# Reading an antibody interface on a PWWP domain

The surface covered by this antibody Fv combines a helical stretch, several strands and the loops beside them. It belongs to the PWWP domain of PWWP domain-containing protein 3 from Schizosaccharomyces pombe. Every structure and outcome here is computed, with nothing measured in a lab.

Target sequence: NGEYVLAKMSSFPWWPARVASQKSIPTEVRERLKRNFRMDNGIFVQFLPSRDYAIISSSNVLPLTVD

Starting design: VH: EVQLVESGGGLVQPGGSLRLSCAASGFFFGLFYMNWVRQAPGKGLEWVGEIKTKDDSYTTHYAESVKGRFTISRDDSKNSLYLQMNSLKTEDTAVYYCARDHPSSNFGLLNNGGFAPWGQGTTVTVSS VL: DIVMTQTPLSLSVTPGQPASISCKSSQSLLDSDGYNQLNWVLQKPGQSPQRLIYEASYRASGVPDRFSGSGSGTDFTLKISRVEAEDVGVYYCMQSLRLLTFGQGTKLEIK

In silico complex, binder last:
């Protein structure tokens, strides 16, 4: 939760995001994402800088590595 | 930073044409419906029209006051929204805003509440 | 077209006092999922509009908790529990169920 990651949405480049816990997401947003987008192993993220919420397959999420 | 920046406003005579642009950054522009909203001097907000996404065949809708005269288009590769205004009338004088709507329902994406962001506006003055 | 009617059109409020704005729609704003497609927007002097409340009762990110929205169907209310100087501006309700239409606006001033 709160971890910075790269997430892949559609045909867009890998995009910076933060991992969001189900507790930290407004209930309305969480319900709409789950209802409208059924996904096994989905990870909730908040894209940056827009702070838009998404549910992303774990295979499309990478930790943001810092040297 | 998420930004919408309008440009292309100016002074034009009745019957003339003008093309407004809205440059977007900081979000997946092509996945969001977009709107034009205007505000005449000293008046309230008035919706001008919307354009949907590629997934919705770029369908447009317009306020009755501008139908047949205004055309909304977008170029997703340039993150840009456009408003072509023809046959301008003095009552079209306003500040024109672009505003981001909701994303297309075909993605597991939701915006972070409400219609946001809004641009700073560009002023169109139609006078003889 | 869905007509949006705001009352009052003007408010003059002593700092620290509450304010309340009513918005009525000509048709129910409940969508097929049971969410009210009613938004509140604030335009501060010299600024572009900014979001406050979406789906009748949810505060947008960064909006202070002294702002609250309530209502369902056709009757909606925006409340400010303690008005501050920074709250001056024009408040609009806006429906997004079928196209977009705005209320007339309510100008809030500090007296």
């Amino acid at each position: 939760n709160g971890e910075y990651v790269l997430a892949k949405m559609s045909s867009f480049p890998w995009w910076p995001a933060r991992v969001a816990s189900q507790k930290s997401i407004p209930t309305e947003v969480r319900e709409r994402l789950k209802r409208n987008f059924r996904m096994d192993n989905g990870i909730f993220v908040q894209f940056l800088p827009s702070r838009d919420y998404a549910i992303i397959s774990s295979s499309n999420v990478l930790p943001l590595t810092v040297d | 930073e998420v930004q919408l920046v309008e440009s292309g406003g100016g002074l034009v005579q009745p019957g003339g044409s003008l093309r407004l642009s809205c440059a977007a950054s900081g979000f997946f522009f092509g996945l969001f419906y977009m709107n034009w909203v205007r505000q005449a001097p000293g008046k309230g907000l008035e919706w001008v029209g919307e354009i949907k996404t590629k997934d919705d065949s770029y369908t447009t809708h317009y306020a009755e006051s501008v139908k047949g005269r205004f055309t909304i288009s977008r170029d997703d590769s340039k993150n840009s929204l456009y408003l072509q205004m023809n046959s301008l009338k003095t009552e079209d004088t306003a500040v024109y805003y672009c505003a981001r709507d909701h994303p297309s329902s075909n993605f597991g994406l939701l915006n972070n509440g409400g219609f946001a962001p809004w641009g700073q506006g560009t002023t169109v003055t139609v006078s003889s | 077209d869905i007509v949006m009617t705001q009352t009052p059109l003007s408010l003059s409020v002593t700092p620290g006092q509450p304010a309340s704005i009513s918005c009525k729609s000509s048709q129910s704003l409940l969508d097929s999922d049971g969410y009210n497609q009613l938004n509140w927007v604030l335009q501060k002097p010299g600024q572009s509009p900014q979001r406050l409340i979406y789906e009748a009762s949810y505060r947008a990110s960064g909006v202070p908790d002294r702002f609250s929205g309530s209502g369902s169907g056709t009757d909606f209310t925006l409340k400010i529990s303690r008005v501050e100087a920074e709250d001056v501006g024009v408040y609009y309700c806006m429906q997004s169920l079928r196209l977009l239409t705005f209320g007339q606006g309510t100008k809030l001033e500090i007296k």

HC and LC mark the binder's heavy and light chains, and residues without either label belong to the target. Numbering is sequential along each chain and follows no antibody scheme.

At the start, CDR-H1 rests on an aromatic patch of Phe12, Trp15 and Phe47. CDR-H3 makes backbone hydrogen bonds with Tyr53 and Ile55, while the light chain faces Glu28, Arg32 and Arg35 on the helical stretch. Each round modifies the current lead, initially the starting design.

## The heavy-chain loops and their neighbors

Problem: In round 1, what does HC G108F do to CDR-H3?

Solution: It is predicted to be neutral and is not kept. The ring reaches Phe37 and Met39, but glycine's backbone hydrogen bond to Ile55 disappears. The gain and the loss may cancel.

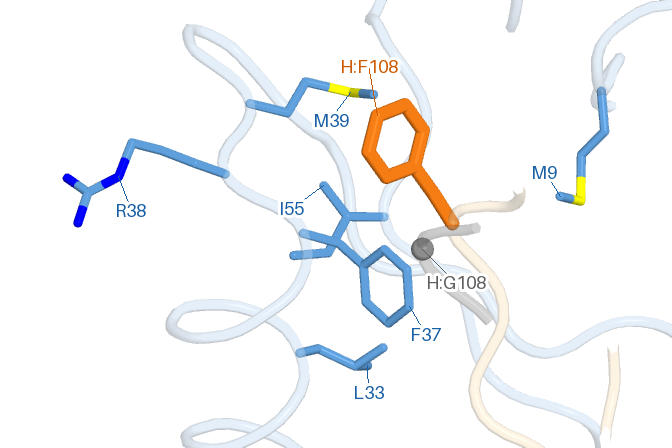
HC G108F is shown with the old residue gray, the new one orange and target residues, including Phe37, Met39 and Ile55, blue. Throughout, dashed lines are the polar contacts of just the one model drawn; the text counts only contacts that most of the models share.

Problem: How does HC G30W, in CDR-H1, fare in round 2?

Solution: The calculation strongly disfavors it. Glycine only grazes Phe12, and the variant cannot be placed reliably. Tryptophan may be too bulky, or the loop may need glycine's flexibility.

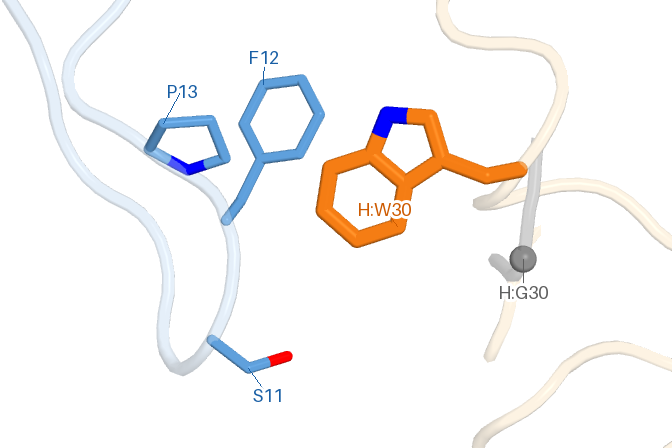
HC G30W appears beside target Ser11, Phe12 and Pro13.

Problem: Round 3 pairs HC N112F in CDR-H3 with LC E55K in CDR-L2. What follows?

Solution: The modelled interaction gets much weaker, leaving no dependable pose. In the current lead, HC Asn112 touches Arg51 and has a backbone hydrogen bond with Asp52, while LC Glu55 forms a salt bridge with Arg32. Lysine could repel that arginine, but neither change is isolated.

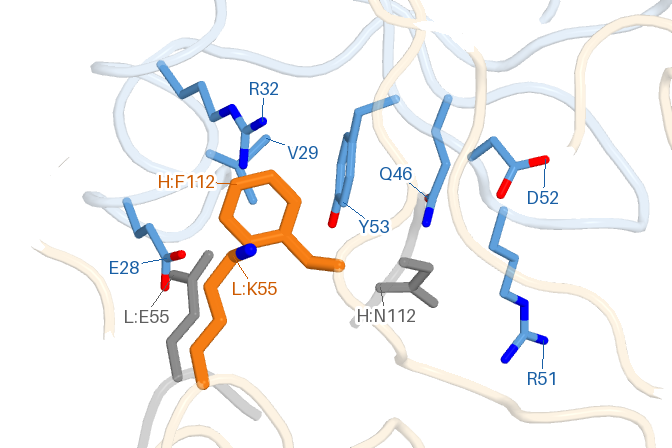
HC N112F and LC E55K are drawn with target Arg32, Arg51 and Asp52.

Problem: What about HC L110E with HC N112H, both in CDR-H3, in round 4?

Solution: The modelled interface holds about level, and the lead stays. Glutamate keeps leucine's contacts with Val29, Arg32 and Leu33 and its backbone bond to Tyr53, adding a salt bridge to Arg32. Histidine leaves Arg51 and Asp52 for Pro26, Val29 and Tyr53. One change could be masking the other.

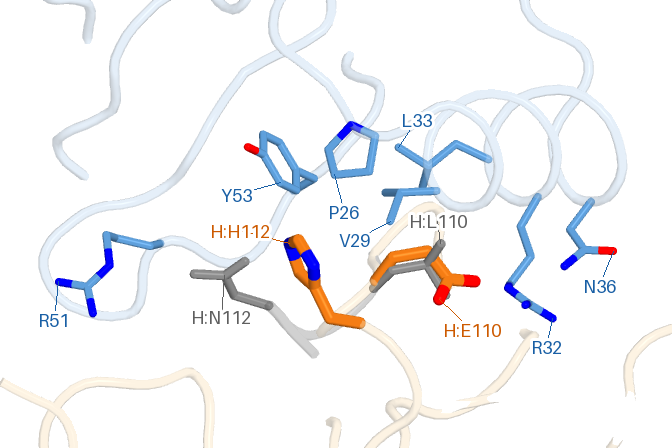
HC L110E and HC N112H are shown among target Pro26, Val29, Arg32 and Tyr53.

Problem: Round 5 puts HC F32D into CDR-H1. Which way does it go?

Solution: It is predicted to be severely deleterious. Phenylalanine makes only glancing contact with Asp52, and the variant's placement is uncertain. Repulsion between the acids is plausible, as is lost support for the loop.

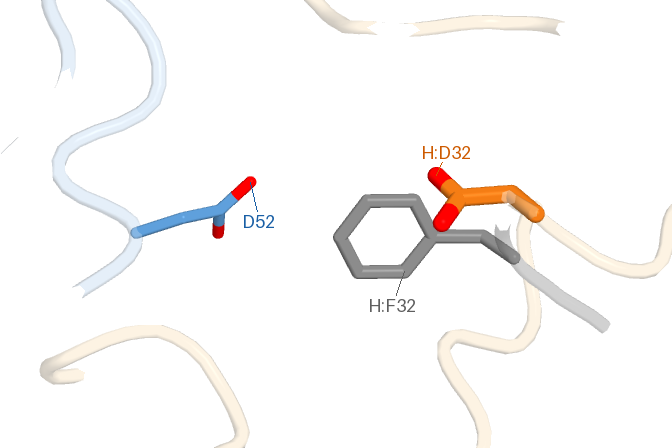
HC F32D is pictured with target Asp52.

## CDR-H3 along the target strand

Problem: What does HC G108L bring in round 6?

Solution: The calculation is essentially indifferent, so glycine stays. In a shifted pose, leucine meets Phe47 and Asp52 while HC Asn106 and HC Phe107 reach Phe37. New packing again seems to offset the lost Ile55 hydrogen bond.

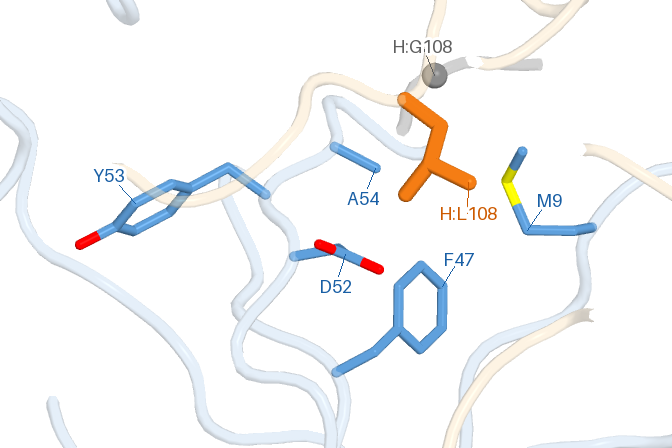
HC G108L is shown near target Phe47 and Asp52, with the old binder overlaid on the new pose.

Problem: In round 7, how does HC N112Y behave alone?

Solution: The modelled interface deteriorates. Like histidine earlier, tyrosine trades Arg51 and Asp52 for Pro26, Val29 and Tyr53. Here LC Arg51 also approaches target Arg51, so repulsion may contribute to the cost of fitting this larger ring.

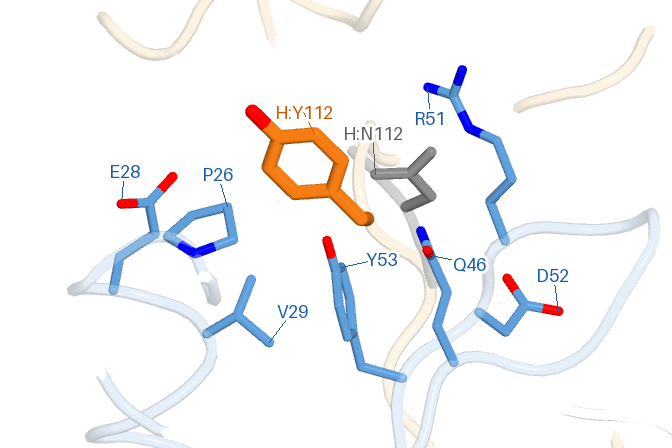
HC N112Y appears with target Pro26, Val29, Arg51 and Tyr53.

Problem: Round 8 combines HC R100K in CDR-H3 with LC Y35Q in CDR-L1. What happens?

Solution: The pair is heavily disfavored by the calculation and yields no trustworthy pose. HC Arg100 originally makes a salt bridge with Asp52, and LC Tyr35 lies against Glu28 and Arg32. Lysine keeps the charge with a different geometry, and glutamine lacks the ring; either could be responsible.

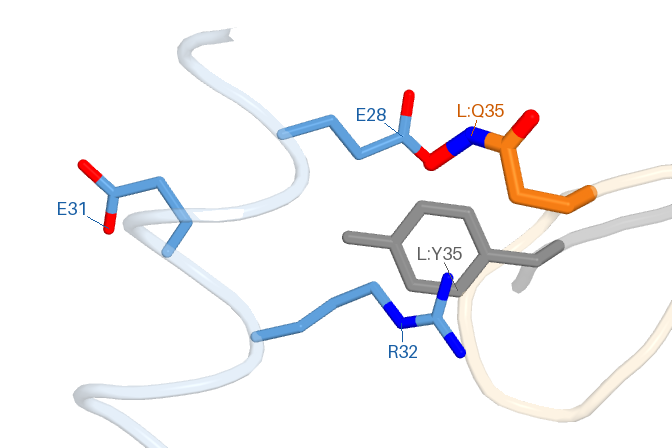
LC Y35Q is drawn beside target Glu28, Glu31 and Arg32.

Problem: Where does HC G108I land in round 9?

Solution: The modelled interaction gets weaker, and the pose is too uncertain to tell whether the Ile55 bond survives. Since leucine and phenylalanine are tolerated, isoleucine's branching next to the backbone is a likelier cause than size.

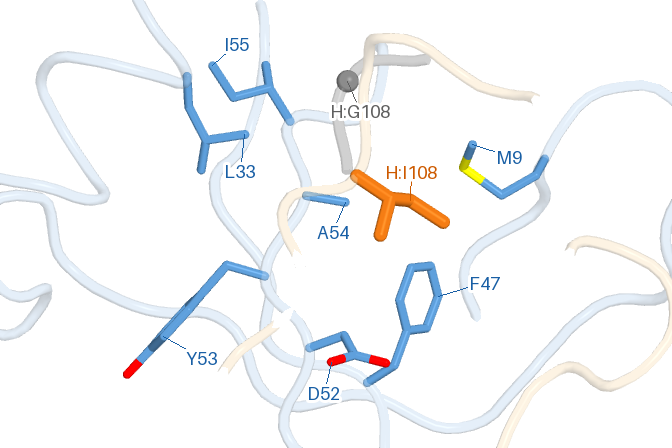
HC G108I is shown with target Phe47, Tyr53 and Ile55.

Problem: What is the effect of its neighbor, HC L109R, in round 10?

Solution: The modelled interface deteriorates sharply, with no reliable placement, and the starting design remains the lead. Leucine nestles against Met9 and Phe47, a nonpolar site that probably accommodates a charge poorly.

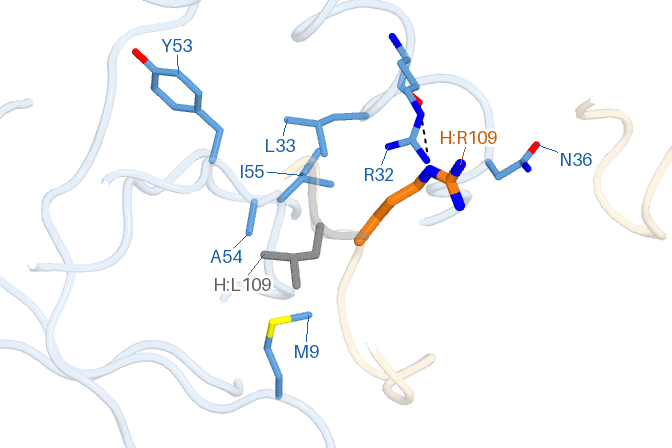
HC L109R appears near target Met9, Tyr53 and Ile55.

## CDR-H1 and the aromatic patch

Problem: Round 11 adds a hydroxyl to CDR-H1 through HC F28Y. Does it matter?

Solution: The modelled interaction gets slightly stronger, making this the current lead. Tyrosine retains the packing on Phe12, Trp15 and Phe47 and hydrogen-bonds to the backbone of Met9 and Pro13. Those bonds may explain the gain, along with new ones from HC Gly26 to Ser50 and HC Lys54 to Ser11.

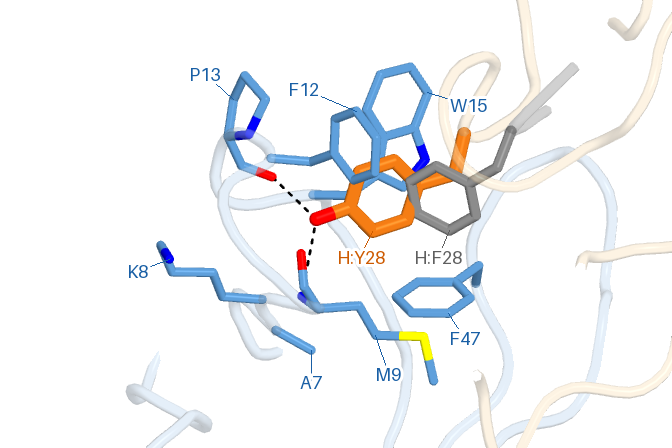
HC F28Y is shown among target Met9, Phe12, Pro13, Trp15 and Phe47.

Problem: What comes of HC Y28I together with HC G108P in round 12?

Solution: The calculation favors the pair, and both carry forward. Isoleucine gives up tyrosine's hydrogen bonds but still covers the aromatic patch. Proline adds packing against Met9, Phe37, Met39 and Ile55 while preserving the Ile55 backbone bond, unlike phenylalanine or leucine earlier. That combination may be the advantage, though the credit cannot be divided between the changes.

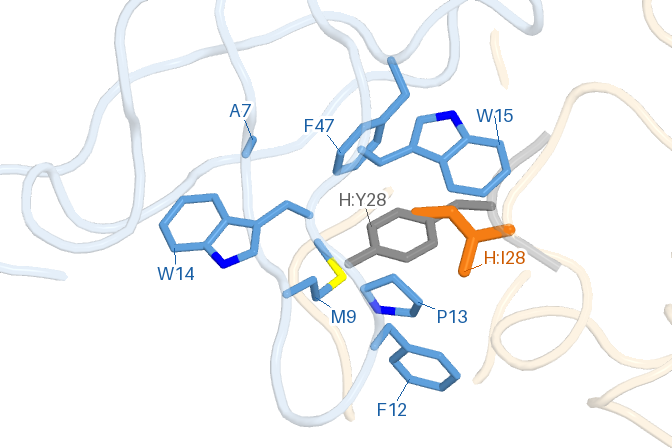
HC Y28I is pictured against target Phe12, Trp15 and Phe47.

## Around the Met9 loop and the helical stretch

Problem: Round 13 joins HC F107H in CDR-H3 to LC E55M. What is the result?

Solution: The pair is predicted to be highly deleterious, and its pose is unresolved. In the current lead, HC Phe107 covers Met9, Ser10 and Phe12. Histidine offers less nonpolar surface, and methionine cannot form the Arg32 salt bridge, so either loss could matter.

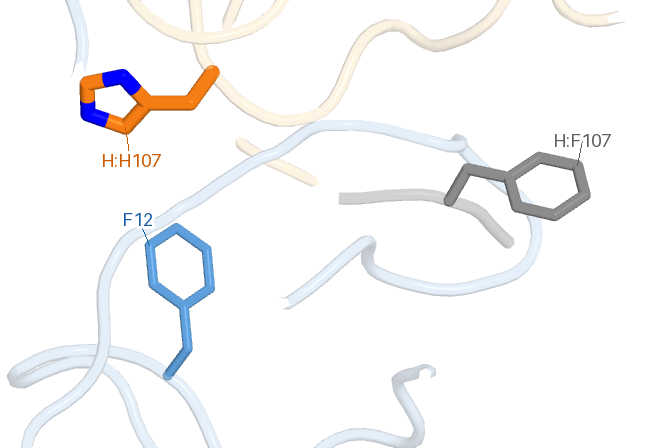
HC F107H is drawn with target Phe12, the old binder superimposed on the new pose.

Problem: How does HC F107Y compare in round 14?

Solution: The modelled interaction is about as strong as before, so phenylalanine stays. Tyrosine likewise contacts Met9, Ser10 and Phe12, suggesting that the ring does the work and the hydroxyl adds little.

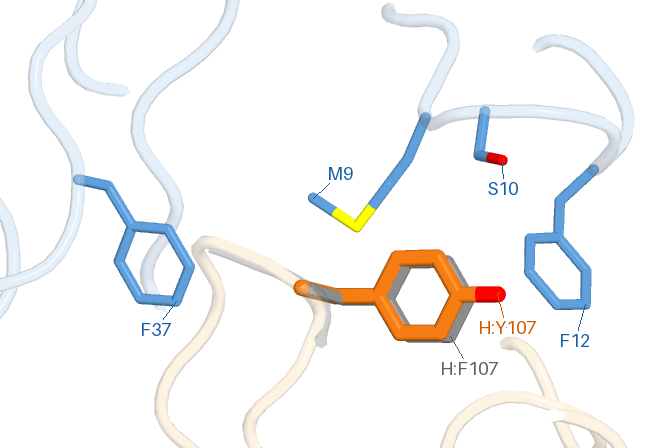
HC F107Y appears beside target Met9, Ser10 and Phe12.

Problem: In round 15, what does HC L31A do in CDR-H1?

Solution: The modelled interface improves, and alanine joins the lead. Leucine touches Met9 and Phe12, whereas alanine touches only Phe12; HC Leu109 also loses contact with Asp52 and Ala54. These losses do not explain the gain, though relief of crowding is possible.

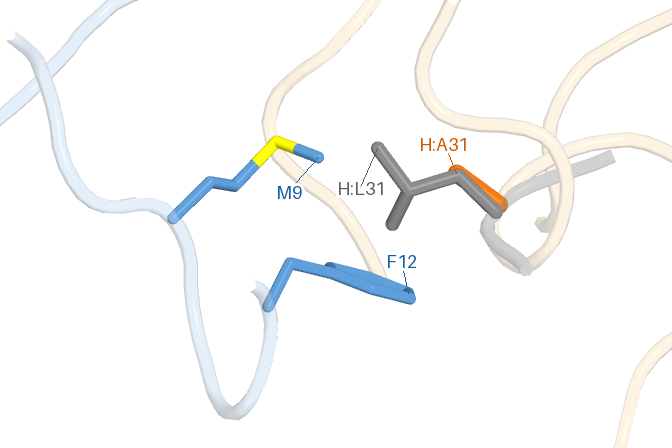
HC L31A is shown with target Met9 and Phe12.

Problem: Round 16 brings HC I28M and HC L110V. How do they fare?

Solution: Together they are predicted to be neutral, and neither is kept. Methionine reaches Met9 as well as the aromatic patch. Valine loses Arg32 but retains Val29, Leu33 and the Tyr53 backbone bond, so the differences may balance.

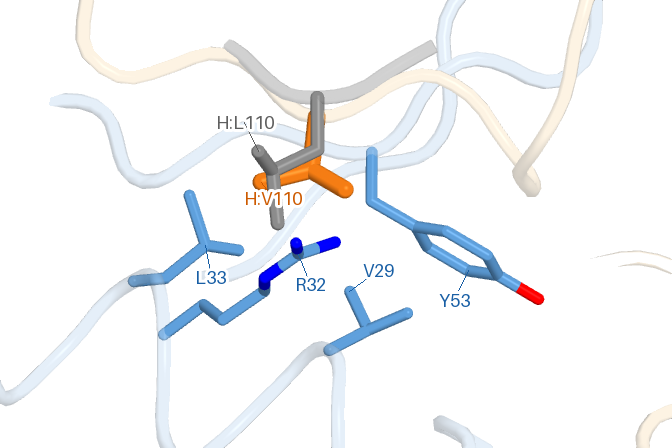
HC L110V is drawn among target Val29, Arg32, Leu33 and Tyr53.

Problem: What follows from HC A31V with HC P108L in round 17?

Solution: The modelled interaction gets far weaker, and the lead stands. Valine still touches Phe12. Leucine keeps Phe37 and the Ile55 bond but loses proline's contacts with Met9 and Met39. A looser CDR-H3 or renewed crowding in CDR-H1 could be responsible.

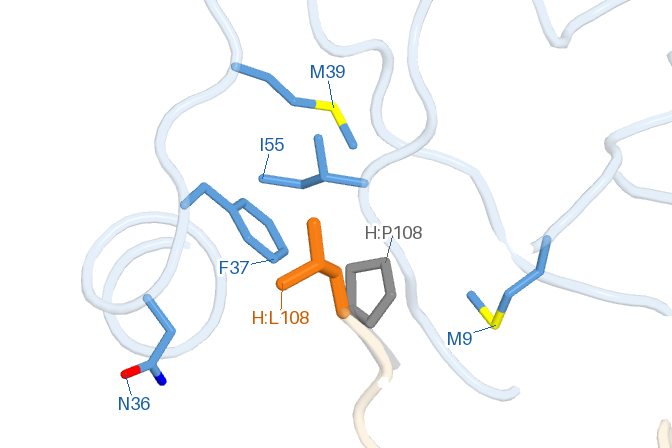
HC P108L appears with target Met9, Phe37, Met39 and Ile55.

## The whole interface

The best design is the round 15 lead, which differs from the start by HC F28I, HC L31A and HC G108P. The calculation favors it over the start by a wide margin and predicts its interface with confidence.

Final design: VH: EVQLVESGGGLVQPGGSLRLSCAASGFIFGAFYMNWVRQAPGKGLEWVGEIKTKDDSYTTHYAESVKGRFTISRDDSKNSLYLQMNSLKTEDTAVYYCARDHPSSNFPLLNNGGFAPWGQGTTVTVSS VL: DIVMTQTPLSLSVTPGQPASISCKSSQSLLDSDGYNQLNWVLQKPGQSPQRLIYEASYRASGVPDRFSGSGSGTDFTLKISRVEAEDVGVYYCMQSLRLLTFGQGTKLEIK

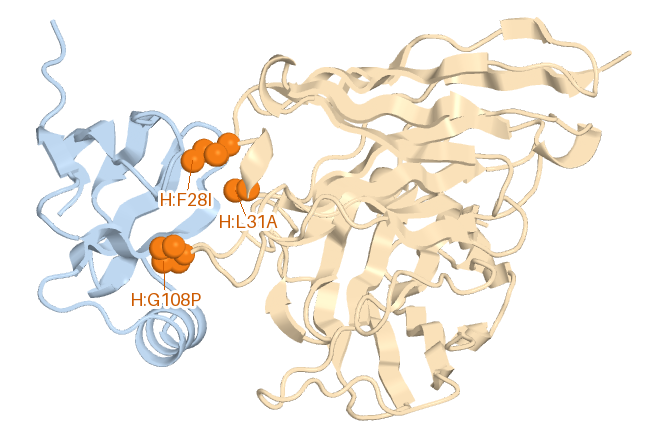
The final complex shows the target in pale blue, the binder in pale orange and the side chains that differ from the start as orange spheres.

What does this target want from a binder? The predictions favor a nonpolar CDR-H3 segment that keeps its backbone bonds to Tyr53 and Ile55. That means phenylalanine or tyrosine at HC 107, proline at HC 108 (favored together with HC Ile28) and leucine at HC 109. HC Leu110 appears more forgiving, accepting glutamate or valine within paired changes. In CDR-H1, the favored arrangement is a hydrophobic side chain at HC 28 on the aromatic patch, with small residues nearby in HC Gly30 and HC Ala31.

Around that core, the best model retains the salt bridges from HC Arg100 to Asp52 and from LC Glu55 to Arg32, plus LC Tyr35 against the helix, although these are altered only in pairs. It also keeps HC Asn112 beside Arg51 and Asp52. The predictions argue against tryptophan at HC 30, aspartate at HC 32, isoleucine at HC 108, arginine at HC 109 and tyrosine at HC 112.